Designing a minibinder against an ArsC family protein

The binder covers a surface of this ArsC family protein made mostly of helices and their connecting loops, with leucine, phenylalanine and methionine side chains set among charged and polar ones. The binder itself is a helical minibinder of 82 residues. Every structure and outcome here is computed, and nothing has been measured.

Target sequence: MLEIYLSRNTSRNQKLLSFCDSHGISYSSKEVSNLSREDLLCLFTKSSDCFTLLSPSLQRFKGHREMKLSELVTLVLRKPDQNLRLPIVVCEDNVYPDMSLEEARTFLPRSQKVVSFREHLFKDLVT

Starting binder: SIRFTPEELREAFPEARRLARRVLTGDLPVSTFLSPRFQRRMRLSIVALRQIVANPELSPRLRRAARRVLEALERVKPPPEN

Predicted structure:
């Protein structure tokens, strides 16, 4: 099951969610206005460079060696819709910032293939 | 792909718990969090926690403790909210 953190761009969100629906991909989606500190920290642990999840305006903080992780999290959560590169998709241990439909076609269809294989196998046994 | 023995898993758990606590509180420099050494230690800790949870030869007490740490780090999806 995917987790999808939605952007403010309704049309872009709809295209991504419609892609998932049409391919039988299970997902949950949420807006980031109420994103918890724990949720954000979990996203950060899934990326080798948490700044890849953050907007360009925050990249200047990557060089601040004395900044604590908790302080960065607080900064991001002041305006999460602006500070995150949305939509963000979490697929198992991978996190994809600013996901495009091209990336979705490349990286997301695994859940559908597994279900389809089991359905074919079970159908053959019944008939 | 890294498989730990039960003894290695018991030895790894205190380190994995300590690293997880630092991350979940955010009480570490961002520069440390991004460092390749810290990220390697965190990835290995997650692998060890997963293997602890899955290994029936380990005590139920250890497996439950490891599951709690792992769930906090990986954000296991809870039942639907009310």
């Amino acid at each position: 099951m995917l987790e999808i953190y939605l952007s403010r761009n309704t049309s872009r969100n709809q295209k991504l969610l419609s892609f998932c629906d049409s391919h039988g991909i299970s997902y949950s989606s949420k807006e980031v206005s109420n994103l918890s500190r724990e949720d954000l920290l979990c996203l950060f642990t899934k990326s080798s460079d948490c700044f890849t999840l953050l907007s360009p305006s925050l990249q200047r903080f990557k060089g601040h060696r004395e900044m604590k992780l908790s302080e960065l999290v607080t900064l991001v959560l002041r305006k999460p819709d602006q500070n995150l590169r949305l939509p963000i998709v979490v697929c198992e241990d991978n996190v994809y910032p600013d996901m495009s439909l091209e990336e979705a076609r490349t990286f997301l269809p695994r859940s559908q293939k597994v279900v389809s294989f089991r359905e074919h196998l079970f159908k053959d046994l019944v008939t | 792909s890294i498989r730990f023995t039960p003894e290695e898993l018991r030895e790894a758990f205190p380190e994995a718990r300590r690293l997880a606590r630092r991350v979940l509180t955010g009480d570490l420099p961002v520069s440390t969090f991004l460092s390749p050494r810290f990220q390697r230690r965190m990835r290995l800790s997650i692998v060890a926690l997963r293997q602890i949870v899955a290994n029936p030869e380990l005590s139920p007490r250890l497996r439950r403790a490891a599951r709690r740490v792992l769930e906090a780090l990986e954000r296991v999806k809870p039942p639907p909210e009310n």

At the start, binder Gly26, Leu28 and Val30 form backbone hydrogen bonds with target Ser70, Leu69 and Met67, respectively. The binder's second helix lays Val30, Phe33 and Leu34 across a patch that includes target Phe44, Phe51 and Leu69. Each variant is made from the baseline, meaning the best design so far, and is compared with it.

1. With glutamine in place of Asp27 and tyrosine in place of Phe33, the variant is level in the prediction, and neither mutation is kept. Position 27, in the loop after the binder's first helix, trades its salt bridge with target Lys68 for a hydrogen bond. Tyr33 still rests on target Cys50 and Leu69, and hydrogen bonds to the backbone of Phe44 and Thr45, where phenylalanine packs. Both new residues preserve much of the old chemistry, which may be why little changes.

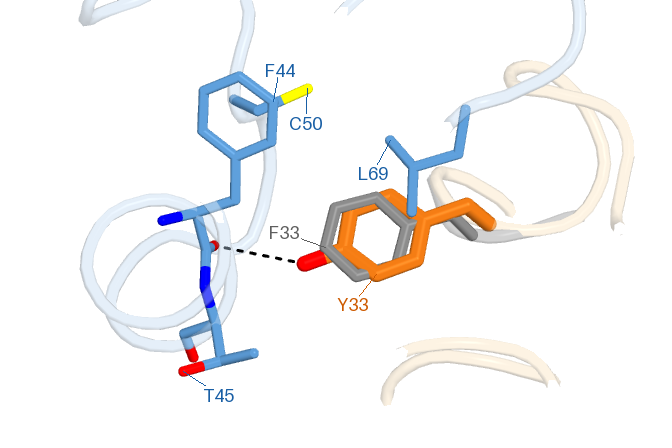
Tyrosine (orange) in place of binder Phe33 (gray), with target Phe44, Thr45, Cys50 and Leu69 in blue. Dashes in these pictures mark polar contacts in a single prediction; a bond that most other predictions lack is treated as absent in the text.

2. Glutamate in place of Asp27 and tryptophan in place of Ala72 are predicted to be harmless, and the baseline stays. The longer acid loses the salt bridge to target Lys68. On the binder's fourth helix, tryptophan reaches target Glu38 and Leu41, where alanine has no lasting contact. The gain may offset the loss, or neither may matter much.

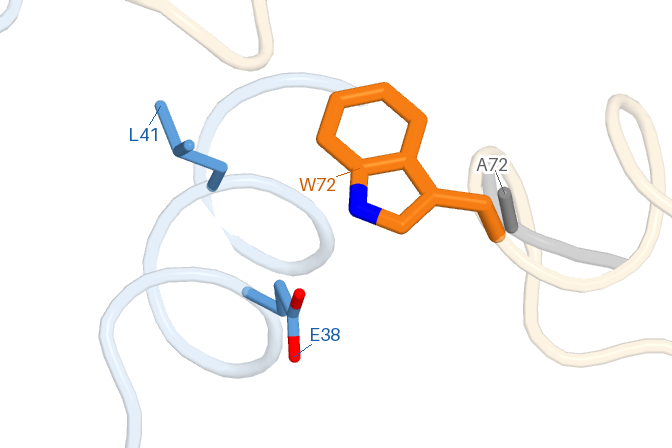
Tryptophan in place of binder Ala72, with target Glu38 and Leu41.

3. A variant with methionine in place of Thr25 and proline in place of Leu34 comes out behind in the prediction and is dropped. At the end of the first helix, Thr25 only grazes target Ser70, while Met25 makes a backbone hydrogen bond to target Arg37. Pro34 sits against target Thr45 and Cys50, giving up leucine's contacts with Asp49 and Phe51. Proline lacks the amide hydrogen a helix uses, so it is the likelier culprit, though binder Val30 also loses touch with target Leu69.

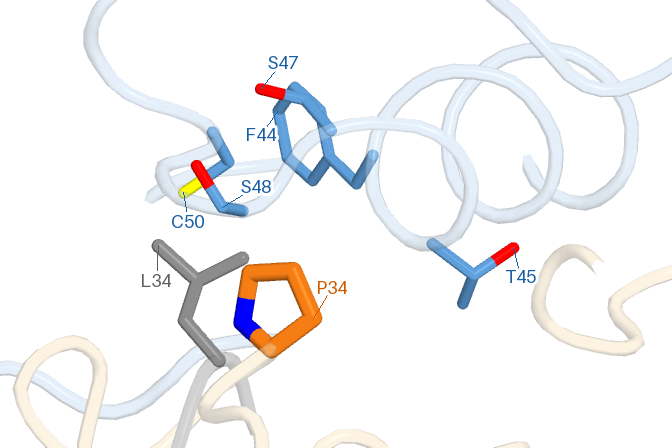
Proline in place of binder Leu34, with the old binder overlaid on the new pose beside target Phe44, Thr45 and Cys50.

4. Asparagine in place of Val23 and glutamate in place of Leu28 are predicted to be very harmful, so both are discarded. Asn23, in the first helix, turns a faint contact with target Thr45 into a hydrogen bond. Glu28 keeps the loop's backbone bond to target Leu69, but neither it nor binder Val30 packs against that residue. A carboxylate is probably a poor cover for the target's leucine, although losing valine's nonpolar side chain could contribute.

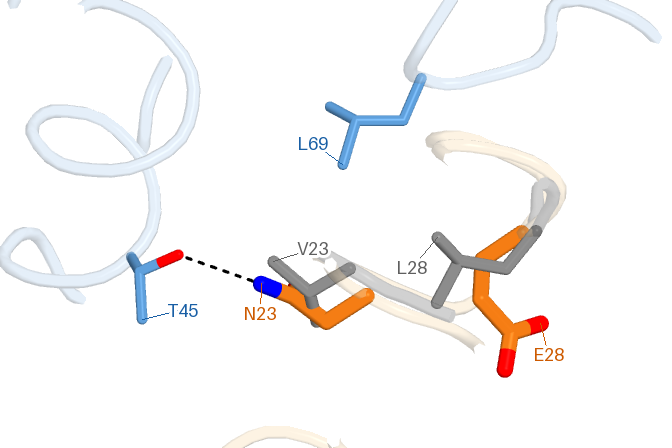
Glutamate in place of binder Leu28 and asparagine in place of Val23, with target Thr45 and Leu69.

5. Methionine in place of Lys77 comes out ahead in the prediction and enters the baseline. In the binder's tail, lysine has no steady partner, and methionine merely brushes target Thr45. The pose shifts, however: binder Leu24 and Gly26 gain backbone hydrogen bonds to target Arg37 and Leu69, and binder Pro78 meets target Cys42. The salt bridge from binder Arg75 to target Asp39 is lost. The benefit seems to come more from this reseating than from methionine's own contact.

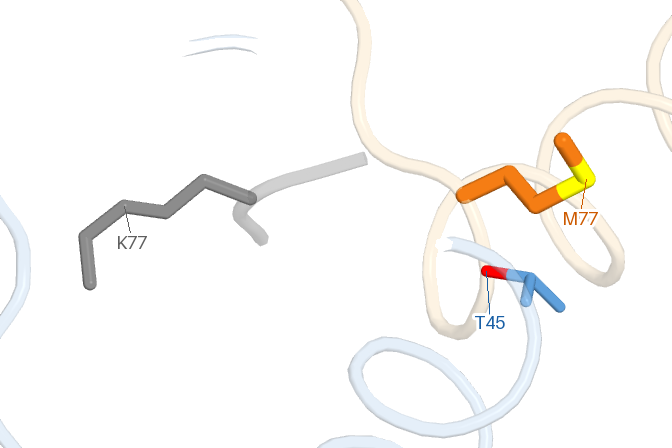
Methionine in place of binder Lys77 near target Thr45, with the old binder overlaid on the new pose.

6. Glutamine in place of Leu28, paired with arginine in place of Pro78, is predicted to be harmful, and the baseline holds. In the tail, arginine lies against target Lys46 and Asp93, whereas proline contacts Cys42. Gln28 retains the backbone bond to target Leu69 but loses the packing, just as glutamate does. This suggests that even a neutral polar side chain is a poor fit at 28, though the tail mutation may share the blame.

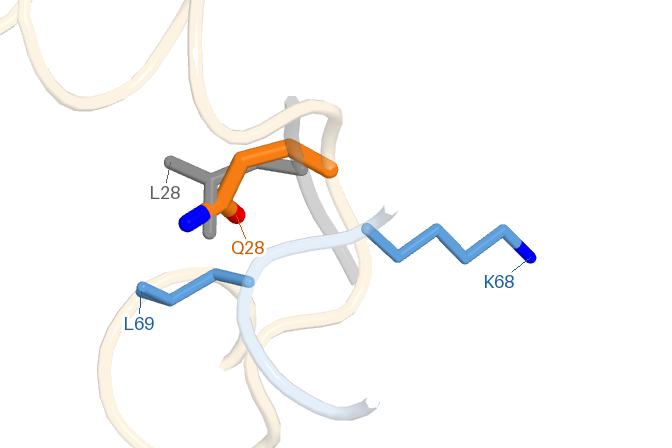
Glutamine in place of binder Leu28, with target Lys68 and Leu69.

7. With valine in place of Phe33 and phenylalanine in place of Met77, the design falls behind in the prediction and is set aside. Phe77 makes fuller contact with target Thr45 than methionine does. Val33 reaches only target Leu69, while the ring it replaces also spans Phe44 and Thr45. A short, branched side chain plausibly leaves this patch underfilled, and it is also less suited to a helix.

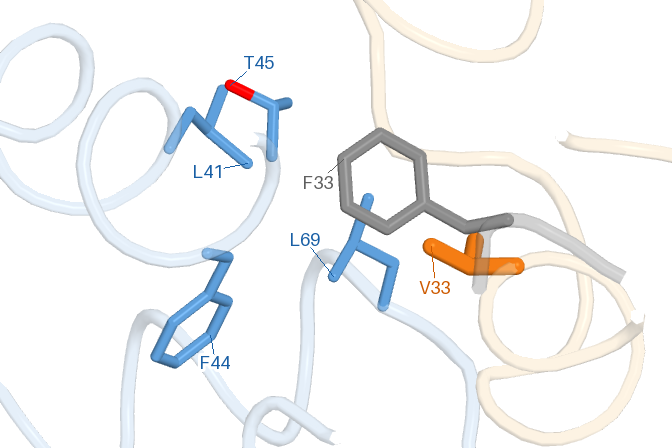
Valine in place of binder Phe33, with target Leu41, Phe44, Thr45 and Leu69.

8. Aspartate in place of Leu24 and methionine in place of Val30 leave the prediction about even, and neither is carried forward. Asp24, on the first helix, keeps the backbone bond to target Arg37 and adds a salt bridge with it, but the like charge of nearby target Glu38 may cancel that gain. Met30 keeps valine's contacts with target Met67 and Leu72 and exchanges Leu69 for Phe51. A flexible nonpolar side chain appears to be tolerated here.

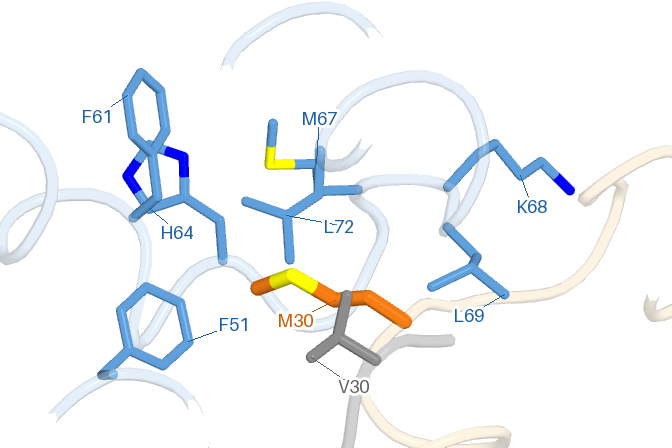
Methionine in place of binder Val30, with target Phe51, Met67, Leu69 and Leu72.

9. Leucine in place of Gly26 and phenylalanine in place of Leu28 put the variant far behind in the prediction, and it is rejected. In the baseline, these loop positions bond to the backbone of target Leu69 and Ser70. The variant cannot be placed reliably on the target, so there are no new contacts to read. The loop may need glycine's backbone freedom or lack room for the added bulk.

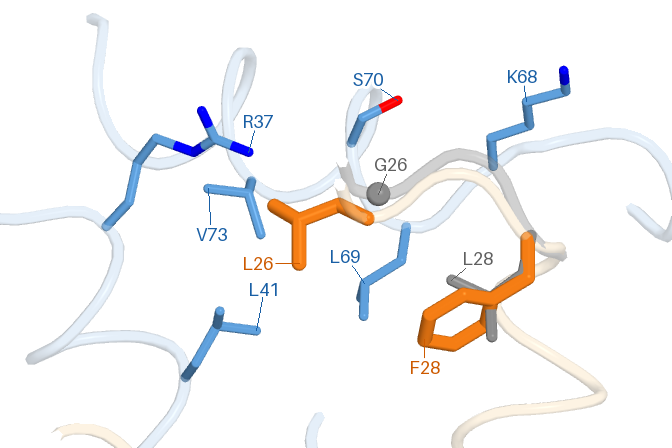
Leucine in place of binder Gly26 and phenylalanine in place of Leu28, with target Arg37, Lys68, Leu69 and Ser70.

10. Isoleucine in place of Val30 with methionine in place of Val76 is predicted to be strongly harmful, leaving the baseline unchanged. Ile30 keeps target Met67 and Leu72 and adds Phe51 and Lys68, but leaves Leu69. In the tail, Met76 loses valine's packing against target Glu38 and Leu41. The backbone bonds from binder Leu24 to target Arg37 and binder Gly26 to target Leu69 also disappear. Isoleucine, less adaptable than methionine, may push the neighboring loop out of position, but its effect cannot be separated from the tail's.

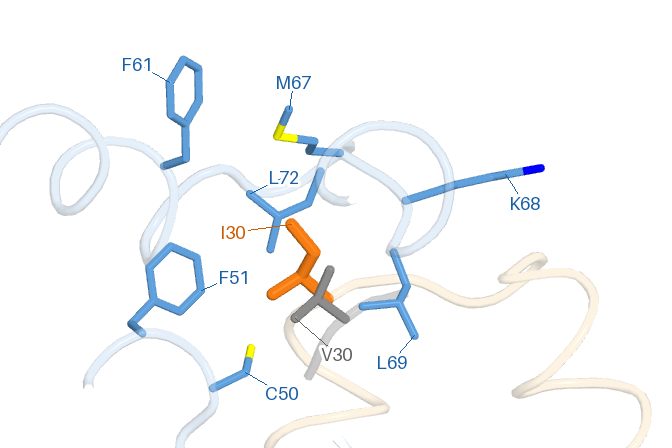
Isoleucine in place of binder Val30, with target Phe51, Met67, Lys68, Leu69 and Leu72.

11. Tyrosine in place of Leu24 and asparagine in place of Thr25 are predicted to be helpful, and both join the baseline. Tyr24 keeps the backbone bond to target Arg37 and adds packing against Glu38. Asn25 loses threonine's backbone bond to that arginine and only skims the target, while binder Phe33 gains contact with target Leu41. The tyrosine's broad ring looks like the source of the gain, though it is not tested alone.

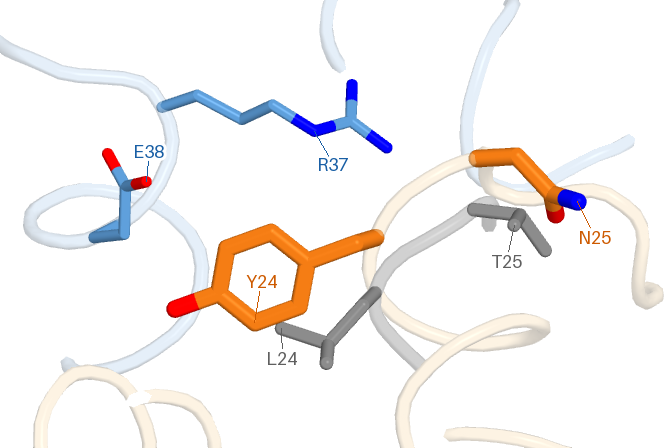
Tyrosine in place of binder Leu24 and asparagine in place of Thr25, with target Arg37 and Glu38.

12. Phenylalanine in place of Glu81 makes no real difference to the prediction and is not adopted. Near the tip of the binder's tail, glutamate hardly reaches target Met1, and phenylalanine finds no stable partner. Binder Met77 settles against target Thr45, to no evident benefit. A large nonpolar ring presumably offers little without a surface to cover.

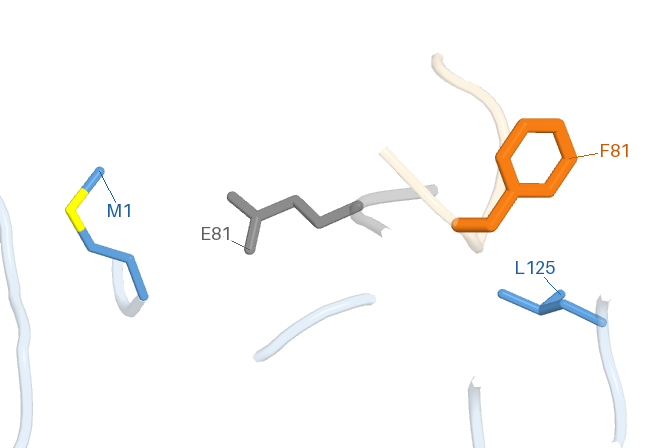
Phenylalanine in place of binder Glu81, with target Met1 and Leu125.

13. A variant carrying glutamine in place of Val30 and tyrosine in place of Phe33 comes out far behind in the prediction and is discarded. No trustworthy arrangement of the complex emerges. In the baseline, Val30 nestles among target Met67, Leu69 and Leu72, and Phe33 covers target Leu41, Thr45 and Leu69. Since Tyr33 is tolerated in variant 1, albeit in an earlier background, suspicion falls on placing glutamine's polar amide in a nonpolar site.

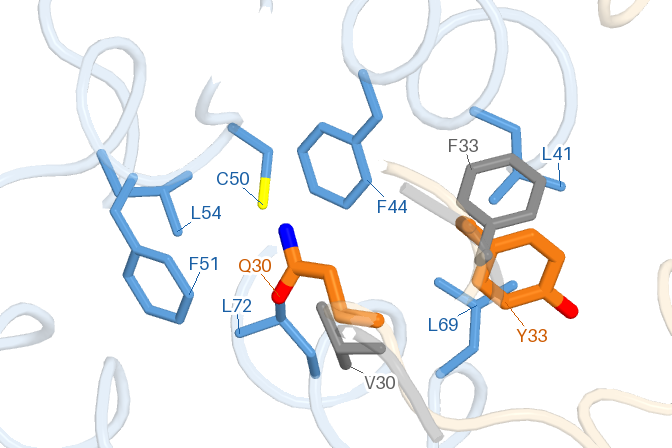
Glutamine in place of binder Val30 and tyrosine in place of Phe33, overlaid on the earlier design's pose with target Phe44, Phe51, Leu69 and Leu72.

14. Isoleucine in place of Leu28 and proline in place of Phe33 are predicted to be severely harmful, and neither survives. Both original residues press against target Leu69, and the variant has no dependable docked position. Proline removes the aromatic ring and probably distorts the second helix, so this says little about isoleucine on its own.

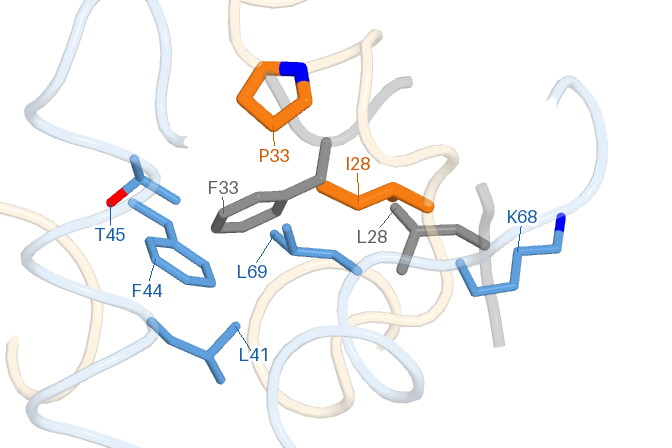
Proline in place of binder Phe33 and isoleucine in place of Leu28, with target Leu41, Phe44, Thr45 and Leu69.

15. With phenylalanine in place of Tyr24 and glycine in place of Glu81, the variant comes out behind in the prediction, so the baseline stands. Phe24 keeps the backbone bond to target Arg37 but no longer lies against Glu38. Gly81 gives up only a glancing contact with target Met1. Tyrosine's hydroxyl may suit this charged edge better than a bare ring, though a more flexible tail could also matter.

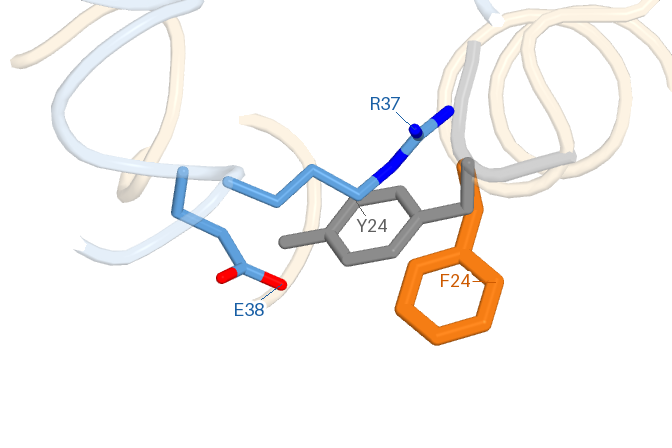
Phenylalanine in place of binder Tyr24, with target Arg37 and Glu38.

16. Glycine in place of Val76 and lysine in place of Met77 move the design ahead in the prediction, and both are kept. Gly76 gives up valine's packing against target Leu41, while Lys77 replaces a faint contact at target Thr45 with a salt bridge to Glu38. Binder Tyr24 leaves that glutamate, binder Asn25 gains a backbone bond to target Arg37, and binder Val30 reaches target Phe51. The same lysine has no steady partner in the starting design, so glycine may let the tail turn it toward the acid.

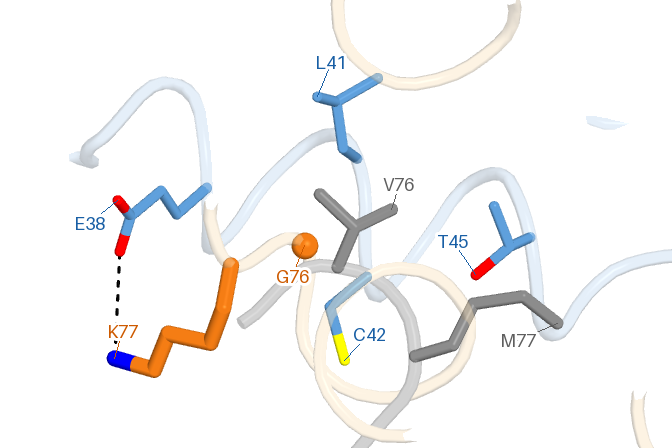
Glycine in place of binder Val76 and lysine in place of Met77, with target Glu38, Leu41, Cys42 and Thr45.

Variant 16 is the best design overall and comes out far ahead of the start in the prediction, with a confidently modelled interface. Its net mutations are tyrosine in place of Leu24, asparagine in place of Thr25 and glycine in place of Val76.

Final binder: SIRFTPEELREAFPEARRLARRVYNGDLPVSTFLSPRFQRRMRLSIVALRQIVANPELSPRLRRAARRVLEALERGKPPPEN

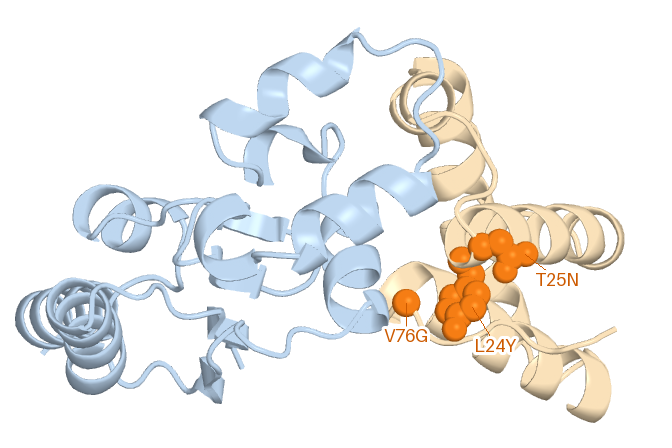
The final complex, with the target in pale blue, the binder in pale orange and the side chains that differ from the start as orange spheres.

Against this target, the predictions favor a binder that pairs its backbone with target Met67, Leu69 and Ser70 and covers the adjoining nonpolar patch. On the binder, that means glycine at 26, leucine at 28, valine or perhaps methionine at 30, an aromatic ring at 33 and leucine at 34. Around target Arg37 and Glu38, they favor binder Tyr24 with Asn25, and Lys77 when Gly76 precedes it.

The predictions argue against polar side chains at binder positions 28 and 30, added bulk in the loop at 26 and 28, a small residue at 33, proline in the second helix, and Ile30 combined with Met76. These warnings rest on paired mutations, so the blame on any single residue is an inference.